Half of this site is greasy and half is charged, and a binder has to satisfy both. The target, the small subunit of exodeoxyribonuclease 7 from Neisseriaceae, offers helices lined with F3, L7, L10, M17, L27, Y30, V37, L44 and L51, which reward burying nonpolar side chains. Around them sit acids such as E4, E11 and E48, which reward a well-placed positive charge. Structures and binding effects alike were judged in silico, from a model's own reading of each interface, and nothing was measured.

The target: MTFEQALARLEIIAQSMQSQQPLDEALAAYTEGCELVKFCQTKLAEMEQKLQVLDNQKLKELNLDNE

The starting binder, a small helical protein: MSERERELRKLRALIERQRRALKAAIKAMEEIVESSSSSSSSESERRIVESLVSKMNYVDRAMEKAEDNPEVVITIARAILEAQILFLDFLILL

The binder met this surface mainly with helices 1 and 3. On helix 1, L11 and L14 lay against F3, while K10 and R17 paired with E4 and E11. On helix 3, L81, I85 and L88 covered the nonpolar stretch from L44 to Y30, and R78 paired with E48.

The first mutant carried Q18H + L81W. On helix 1, Q18 touched L7 and hydrogen-bonded to its backbone; on helix 3, L81 nestled against C40, Q41 and L44. When both edits were introduced, the complex with the target was predicted to be weaker, so the starting binder remained the best design so far. The model could not place either new side chain reliably. Tryptophan's bulk may have been too much for a spot that held leucine, but the two effects cannot be separated.

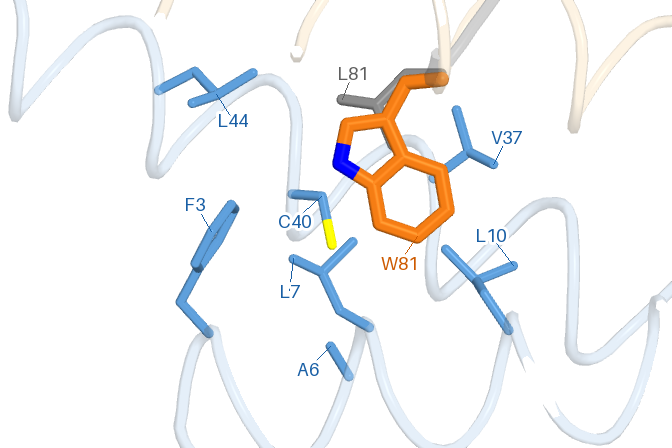
L81W laid onto the earlier design's pose, with the old side chain gray, the new one orange and target residues F3, A6, L7, L10, V37, C40 and L44 blue. Only one of the repeated predictions is pictured each time, with dashes for its possible hydrogen bonds; the description keeps to bonds found in a majority of the models.

Next came R78S + I85N, both on helix 3. R78 formed a salt bridge with E48, and I85 sat against V37. Given these edits, the model would expect binding that was greatly diminished, and they were dropped. No trustworthy placement emerged for either residue. The pair removed a charge facing an acid and put a polar group against valine, and either change could plausibly hurt.

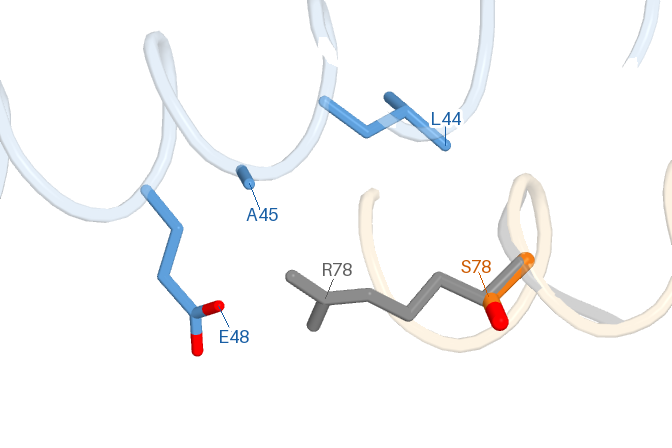
R78S laid onto the earlier design's pose, near target residues L44, A45 and E48.

R17G + M29K changed helix 1 at two points. R17 held E11 through a salt bridge, and M29 rested on M17. Bearing these substitutions, the binder was predicted to bind the target with roughly unchanged strength, so the best design so far stayed as it was. G17 made no lasting contact, K29 moved to Q18, and the pose shifted. New contacts elsewhere, including a hydrogen bond from D89 to Y30, may have offset the losses.

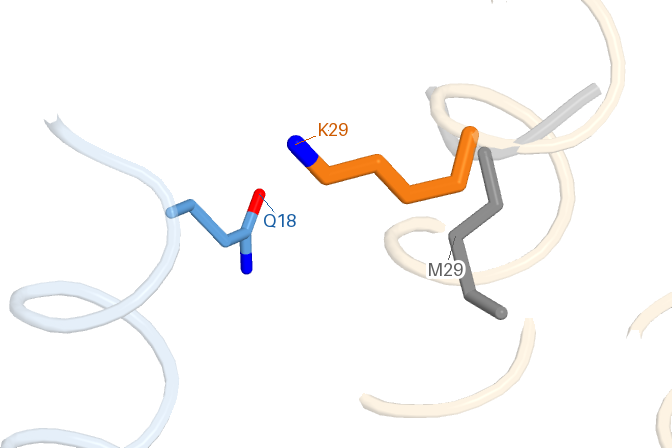
M29K, with the old binder laid onto the new pose, beside target residue Q18.

R78Q + L88D returned to helix 3, where R78 paired with E48 and L88 filled a pocket formed by Y30, G33 and C34. With both edits in place, the complex was predicted to be weaker, and neither was kept. The new side chains could not be placed with confidence. Glutamine has no charge to offer E48, and aspartate is a poor match for a nonpolar pocket; the share of each is unknown.

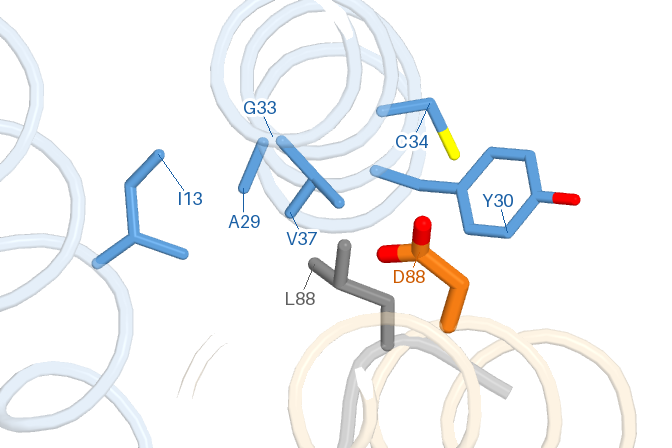
L88D laid onto the earlier design's pose, among target residues I13, A29, Y30, G33, C34 and V37.

E45K lay on helix 2, where E45 had no steady contact with the target. Given E45K, the model would expect binding that was improved, and this mutant became the best design so far. K45 made no steady contact either, though A24 now met Q18 and I74 reached M47. Because the target carries more acidic than basic residues, swapping a negative charge for a positive one may have helped at a distance, but the contacts do not prove it.

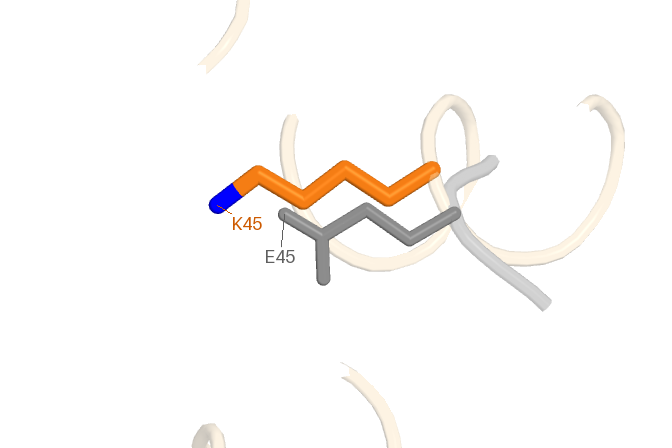
E45K on helix 2, with no target residue close enough to be drawn.

A25R put a long, charged side chain on helix 1, where A25 had only glancing contact with A14, M17 and Q18. Bearing the A25R substitution, the binder was expected to bind the target with about the same strength, and the edit was not carried forward. R25 lightly brushed E11, A14 and Q18. The pose shifted: Q18 of the binder lost its hold on L7, while L91 gained A14 and M17, perhaps an even trade.

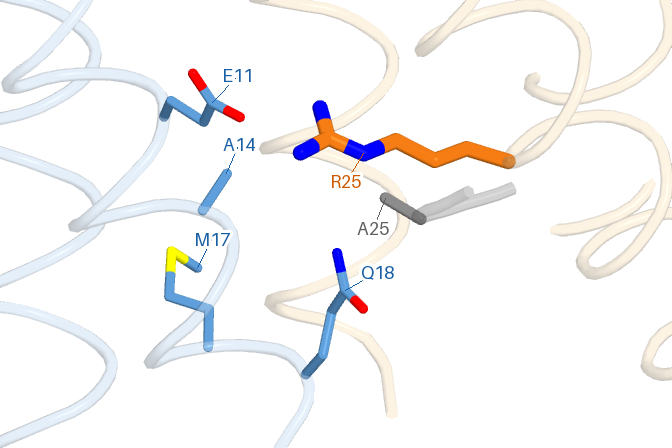
A25R beside target residues E11, A14, M17 and Q18.

I74H was a single edit on helix 3, where I74 touched M47 and E48. When I74H was introduced, the complex with the target was predicted to be weaker, and I74 was retained. The binder settled into a different pose, with H74 touching M17 and Q20 and hydrogen-bonding to Q21 and to the backbone of S19. Those polar contacts apparently did not repay the loss of isoleucine's nonpolar one.

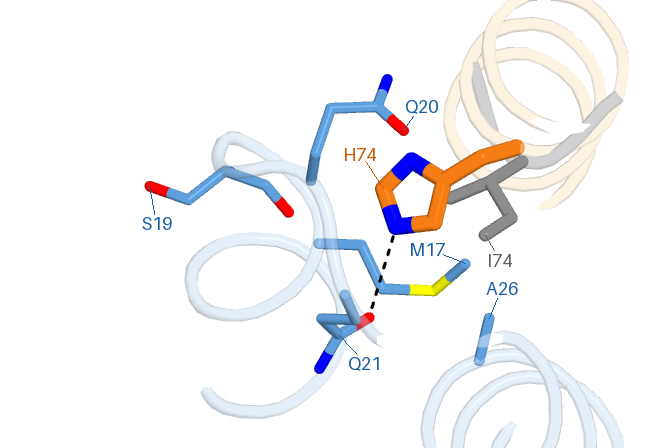
I74H, with the old binder laid onto the new pose, near target residues M17, S19, Q20, Q21 and A26.

L11W + L91F enlarged two nonpolar residues. L11, on helix 1, touched F3 and L44; L91, on helix 3, touched A26. Given both edits, the model would expect binding that was greatly diminished, and the best design so far stood. W11 kept its old partners and added M47, while F91 moved to M17 and Q18. Yet A24, A28 and M29 lost their contacts, so the added bulk may have crowded out helix 1 neighbors.

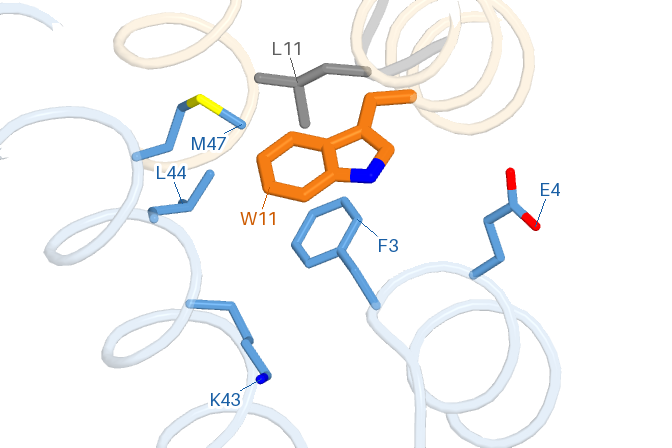
L11W among target residues F3, E4, K43, L44 and M47.

R17G + I85P followed. R17 was bridged to E11, and I85 leaned on V37. Bearing these substitutions, the binder was predicted to bind the target far less strongly, and both were discarded. Neither new residue could be placed reliably. R17G had been tolerated alongside M29K, so suspicion falls on I85P: proline tends to disrupt a helix. That remains an inference, since I85P was never tried alone.

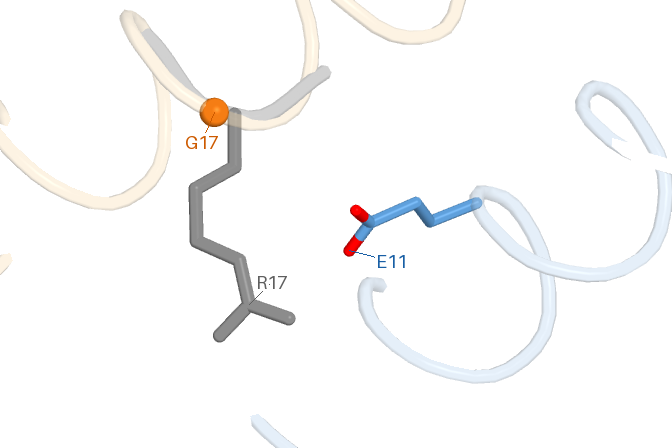
R17G laid onto the earlier design's pose, facing target residue E11.

E7M + A13R changed two helix 1 residues that had no steady contact with the target. With them, the complex was predicted to be tighter, and the mutant became the best design so far. M7 now covered M47, K50 and L51, a natural fit for a flexible nonpolar side chain, and E3 formed a salt bridge with K50. R13 touched nothing steadily, so its part is unclear.

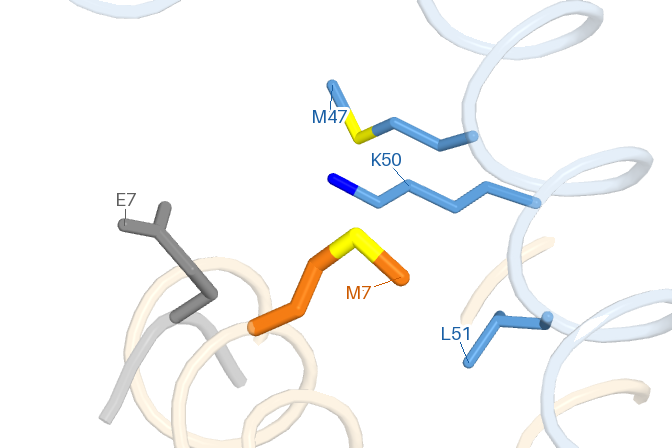
E7M near target residues M47, K50 and L51.

A21V + L88H paired a helix 1 edit with one on helix 3. A21 only grazed E11, A14 and Q18, whereas L88 was buried against Y30, G33 and C34. Given these edits, the model would expect binding that was greatly diminished, so neither was adopted. The placements were unreliable. Histidine is more polar than leucine, which may not suit that pocket, though A21V could have contributed.

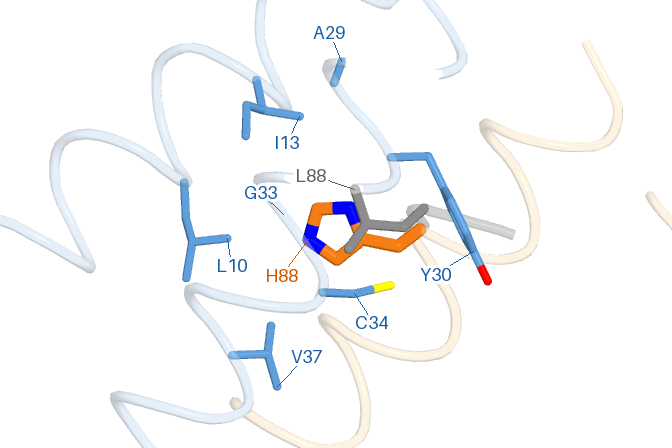
L88H among target residues L10, I13, A29, Y30, G33, C34 and V37.

P70S + I92L both fell on helix 3. P70 touched L51, and I92 touched L27 and Y30. Bearing these substitutions, the binder was predicted to bind the target more strongly, and it became the best design so far. S70 kept L51 and added a hydrogen bond to D55, a contact proline's side chain cannot make. L92 kept Y30 but lost L27. The serine's new bond is a likely contributor, but the edits were not separated.

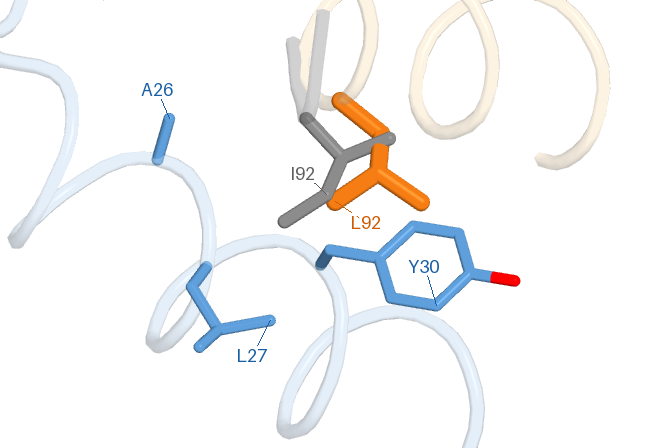
I92L near target residues A26, L27 and Y30.

L91N placed a polar residue on helix 3, where L91 had light contact with I13, M17, A26 and A29. When L91N was introduced, the complex was predicted to be little different, and L91 was kept. The pose shifted and N91 met L44. The old contacts were slight, so there may have been little to lose.

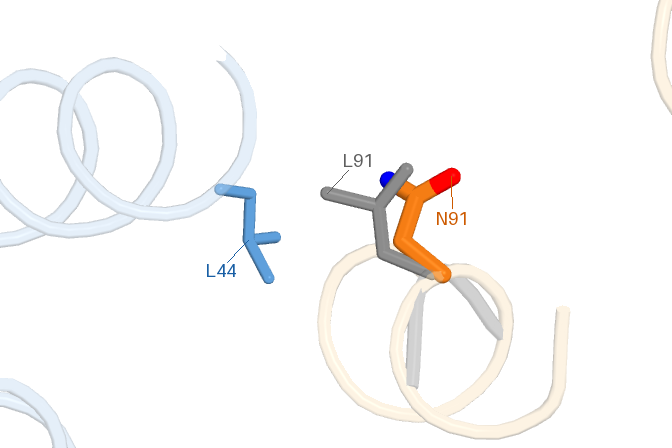
L91N, with the old binder laid onto the new pose, beside target residue L44.

R78H tested helix 3's charged position alone. R78 touched L44 and formed a salt bridge with E48. Given R78H, the model would expect binding that was greatly diminished, and arginine stayed. In a shifted pose, H78 met A14, M17 and Q18 and hydrogen-bonded to the backbone of A14. The salt bridge was gone, and histidine, often uncharged, is a weak substitute for arginine.

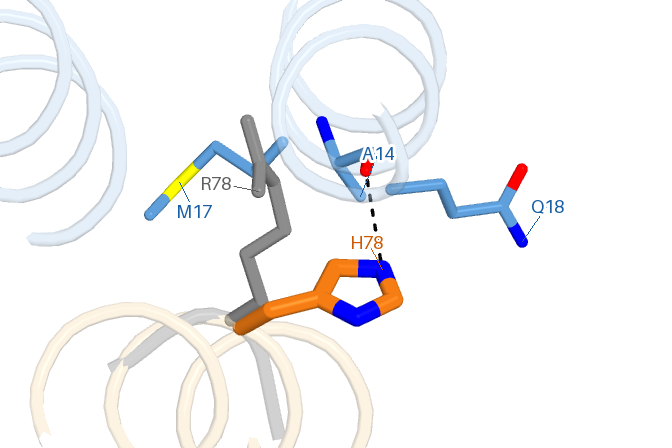
R78H, with the old binder laid onto the new pose, near target residues A14, M17 and Q18.

K10S + F87V trimmed both helices. K10 was bridged to E4, and F87 covered I13, A14 and M17. Bearing these substitutions, the binder was predicted to bind the target with much the same strength, and the best design so far was unchanged. S10 made no steady contact and V87 kept only A14. A new salt bridge between D68 and K58 may have compensated in part.

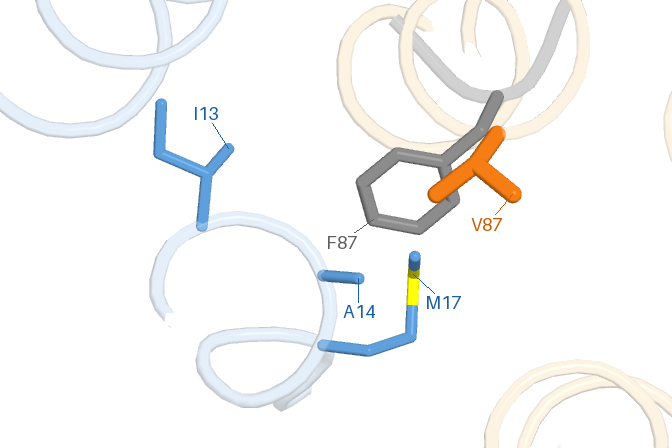
F87V near target residues I13, A14 and M17.

L14I + A28D altered helix 1. L14 touched F3, E4 and L7, and A28 touched M17. With these edits, the complex was predicted to be tighter, and the mutant became the best design so far. I14 kept F3 and E4 but lost L7, and D28 had no steady contact. The gains lay on helix 3 after a shift in pose: L88 reached L10, L91 reached A14, and D89 hydrogen-bonded to Y30. Why these edits brought that about is not clear from the contacts.

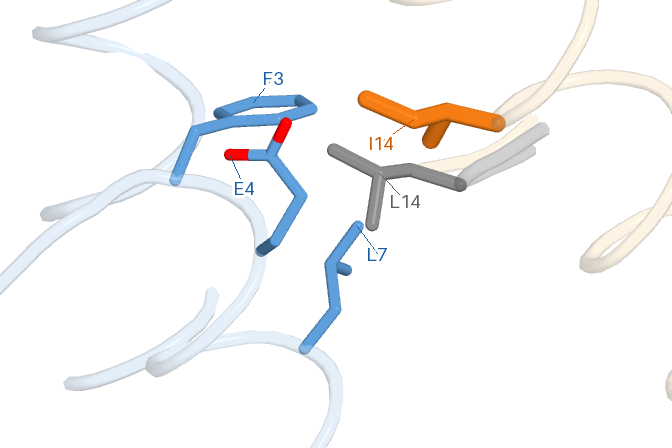
L14I beside target residues F3, E4 and L7.

L81E put an acid on helix 3 where L81 touched C40 and Q41. Given L81E, the model would expect binding that was greatly diminished, and leucine was kept. E81 found no steady partner, the pose shifted, and the newer contacts of L88 with L10 and D89 with Y30 vanished. A charged side chain probably pays too much to sit in this nonpolar setting.

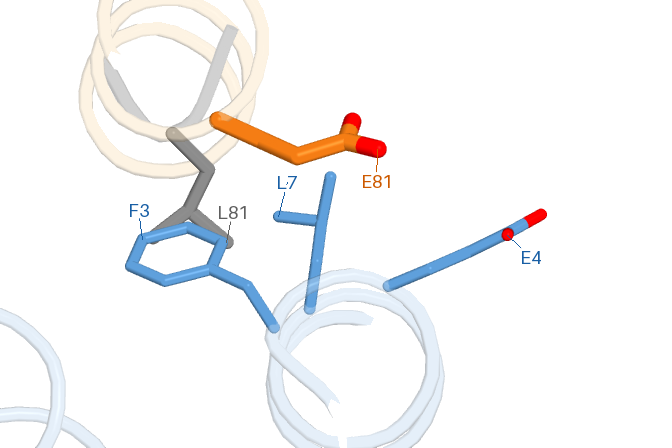
L81E, with the old binder laid onto the new pose, near target residues F3, E4 and L7.

L81N tried a polar but uncharged residue at the same spot, again replacing leucine's contacts with C40 and Q41. Bearing the L81N substitution, the binder was predicted to bind the target far less strongly, and the edit was rejected. N81 could not be placed with confidence. Polarity alone, without charge, seems enough to do harm here.

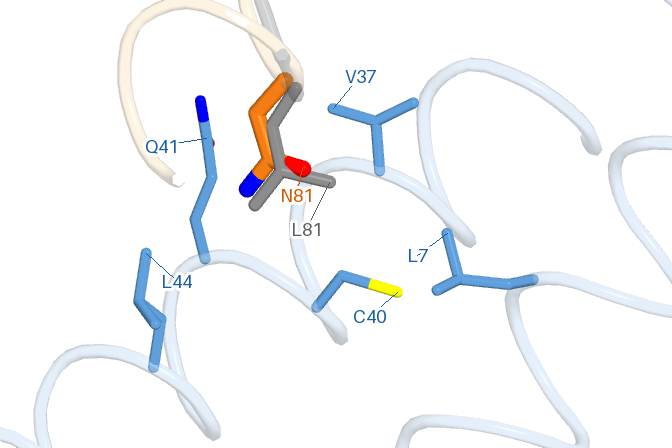
L81N laid onto the earlier design's pose, among target residues L7, V37, C40, Q41 and L44.

L8E + L81W joined helix 1 to helix 3. L8 touched L51, and L81 touched C40 and Q41. When both were introduced, the complex was predicted to be far weaker, and the best design so far was not replaced. Neither residue had a reliable placement. L8E set an acid against leucine and L81W added bulk, but their shares cannot be told apart.

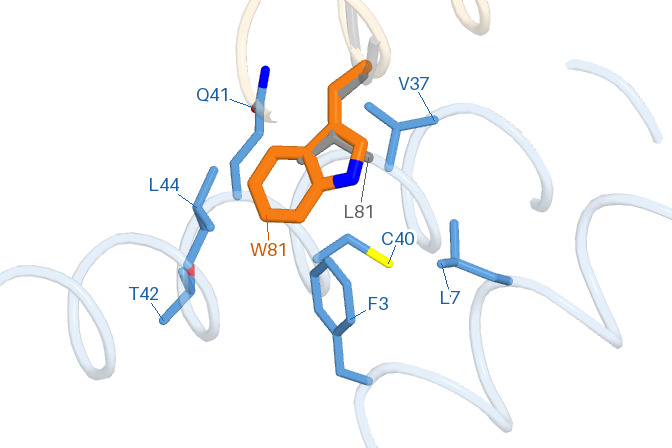
L81W laid onto the earlier design's pose, among target residues F3, L7, V37, C40, Q41, T42 and L44.

The best design overall was therefore the mutant that gained L14I + A28D, which also carried E45K, E7M, A13R, P70S and I92L. The model predicted that it would bind far more strongly than the starting binder.

The final binder: MSERERMLRKLRRIIERQRRALKAAIKDMEEIVESSSSSSSSESKRRIVESLVSKMNYVDRAMEKAEDNSEVVITIARAILEAQILFLDFLLLL

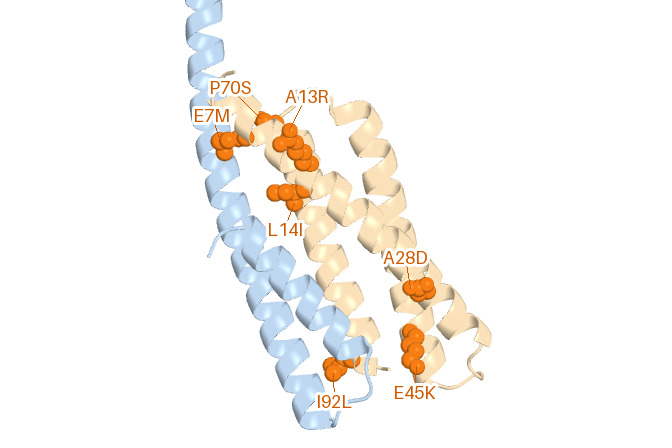
The whole final complex, with the target pale blue, the binder pale orange and the side chains that differ from the start shown as orange spheres.

What this target wants, so far as the predictions go, is a nonpolar core with a few well-aimed polar contacts. They most clearly favor leucine at binder position 81, against C40 and Q41: glutamate and asparagine each failed alone, and tryptophan failed in both pairings. They favor arginine at 78, facing E48, since histidine failed alone and serine and glutamine failed in company. Isoleucine at 74 is also preferred to histidine. Nonpolar residues at 85 and 88 look important, though every edit there came with another.

On helix 1, methionine at 7 is a plausible way to cover M47, K50 and L51, and on helix 3, serine at 70 may gain from D55; both arrived in pairs. Other positions seem more forgiving: 25 accepted arginine and 91 accepted asparagine with little predicted change, as did 10 and 87 when trimmed together. What to avoid is polarity at 81, loss of positive charge at 78 and, more tentatively, proline at 85 or extra bulk at 11 and 91. E45K is a reminder that an edit without steady contacts can still shift the prediction.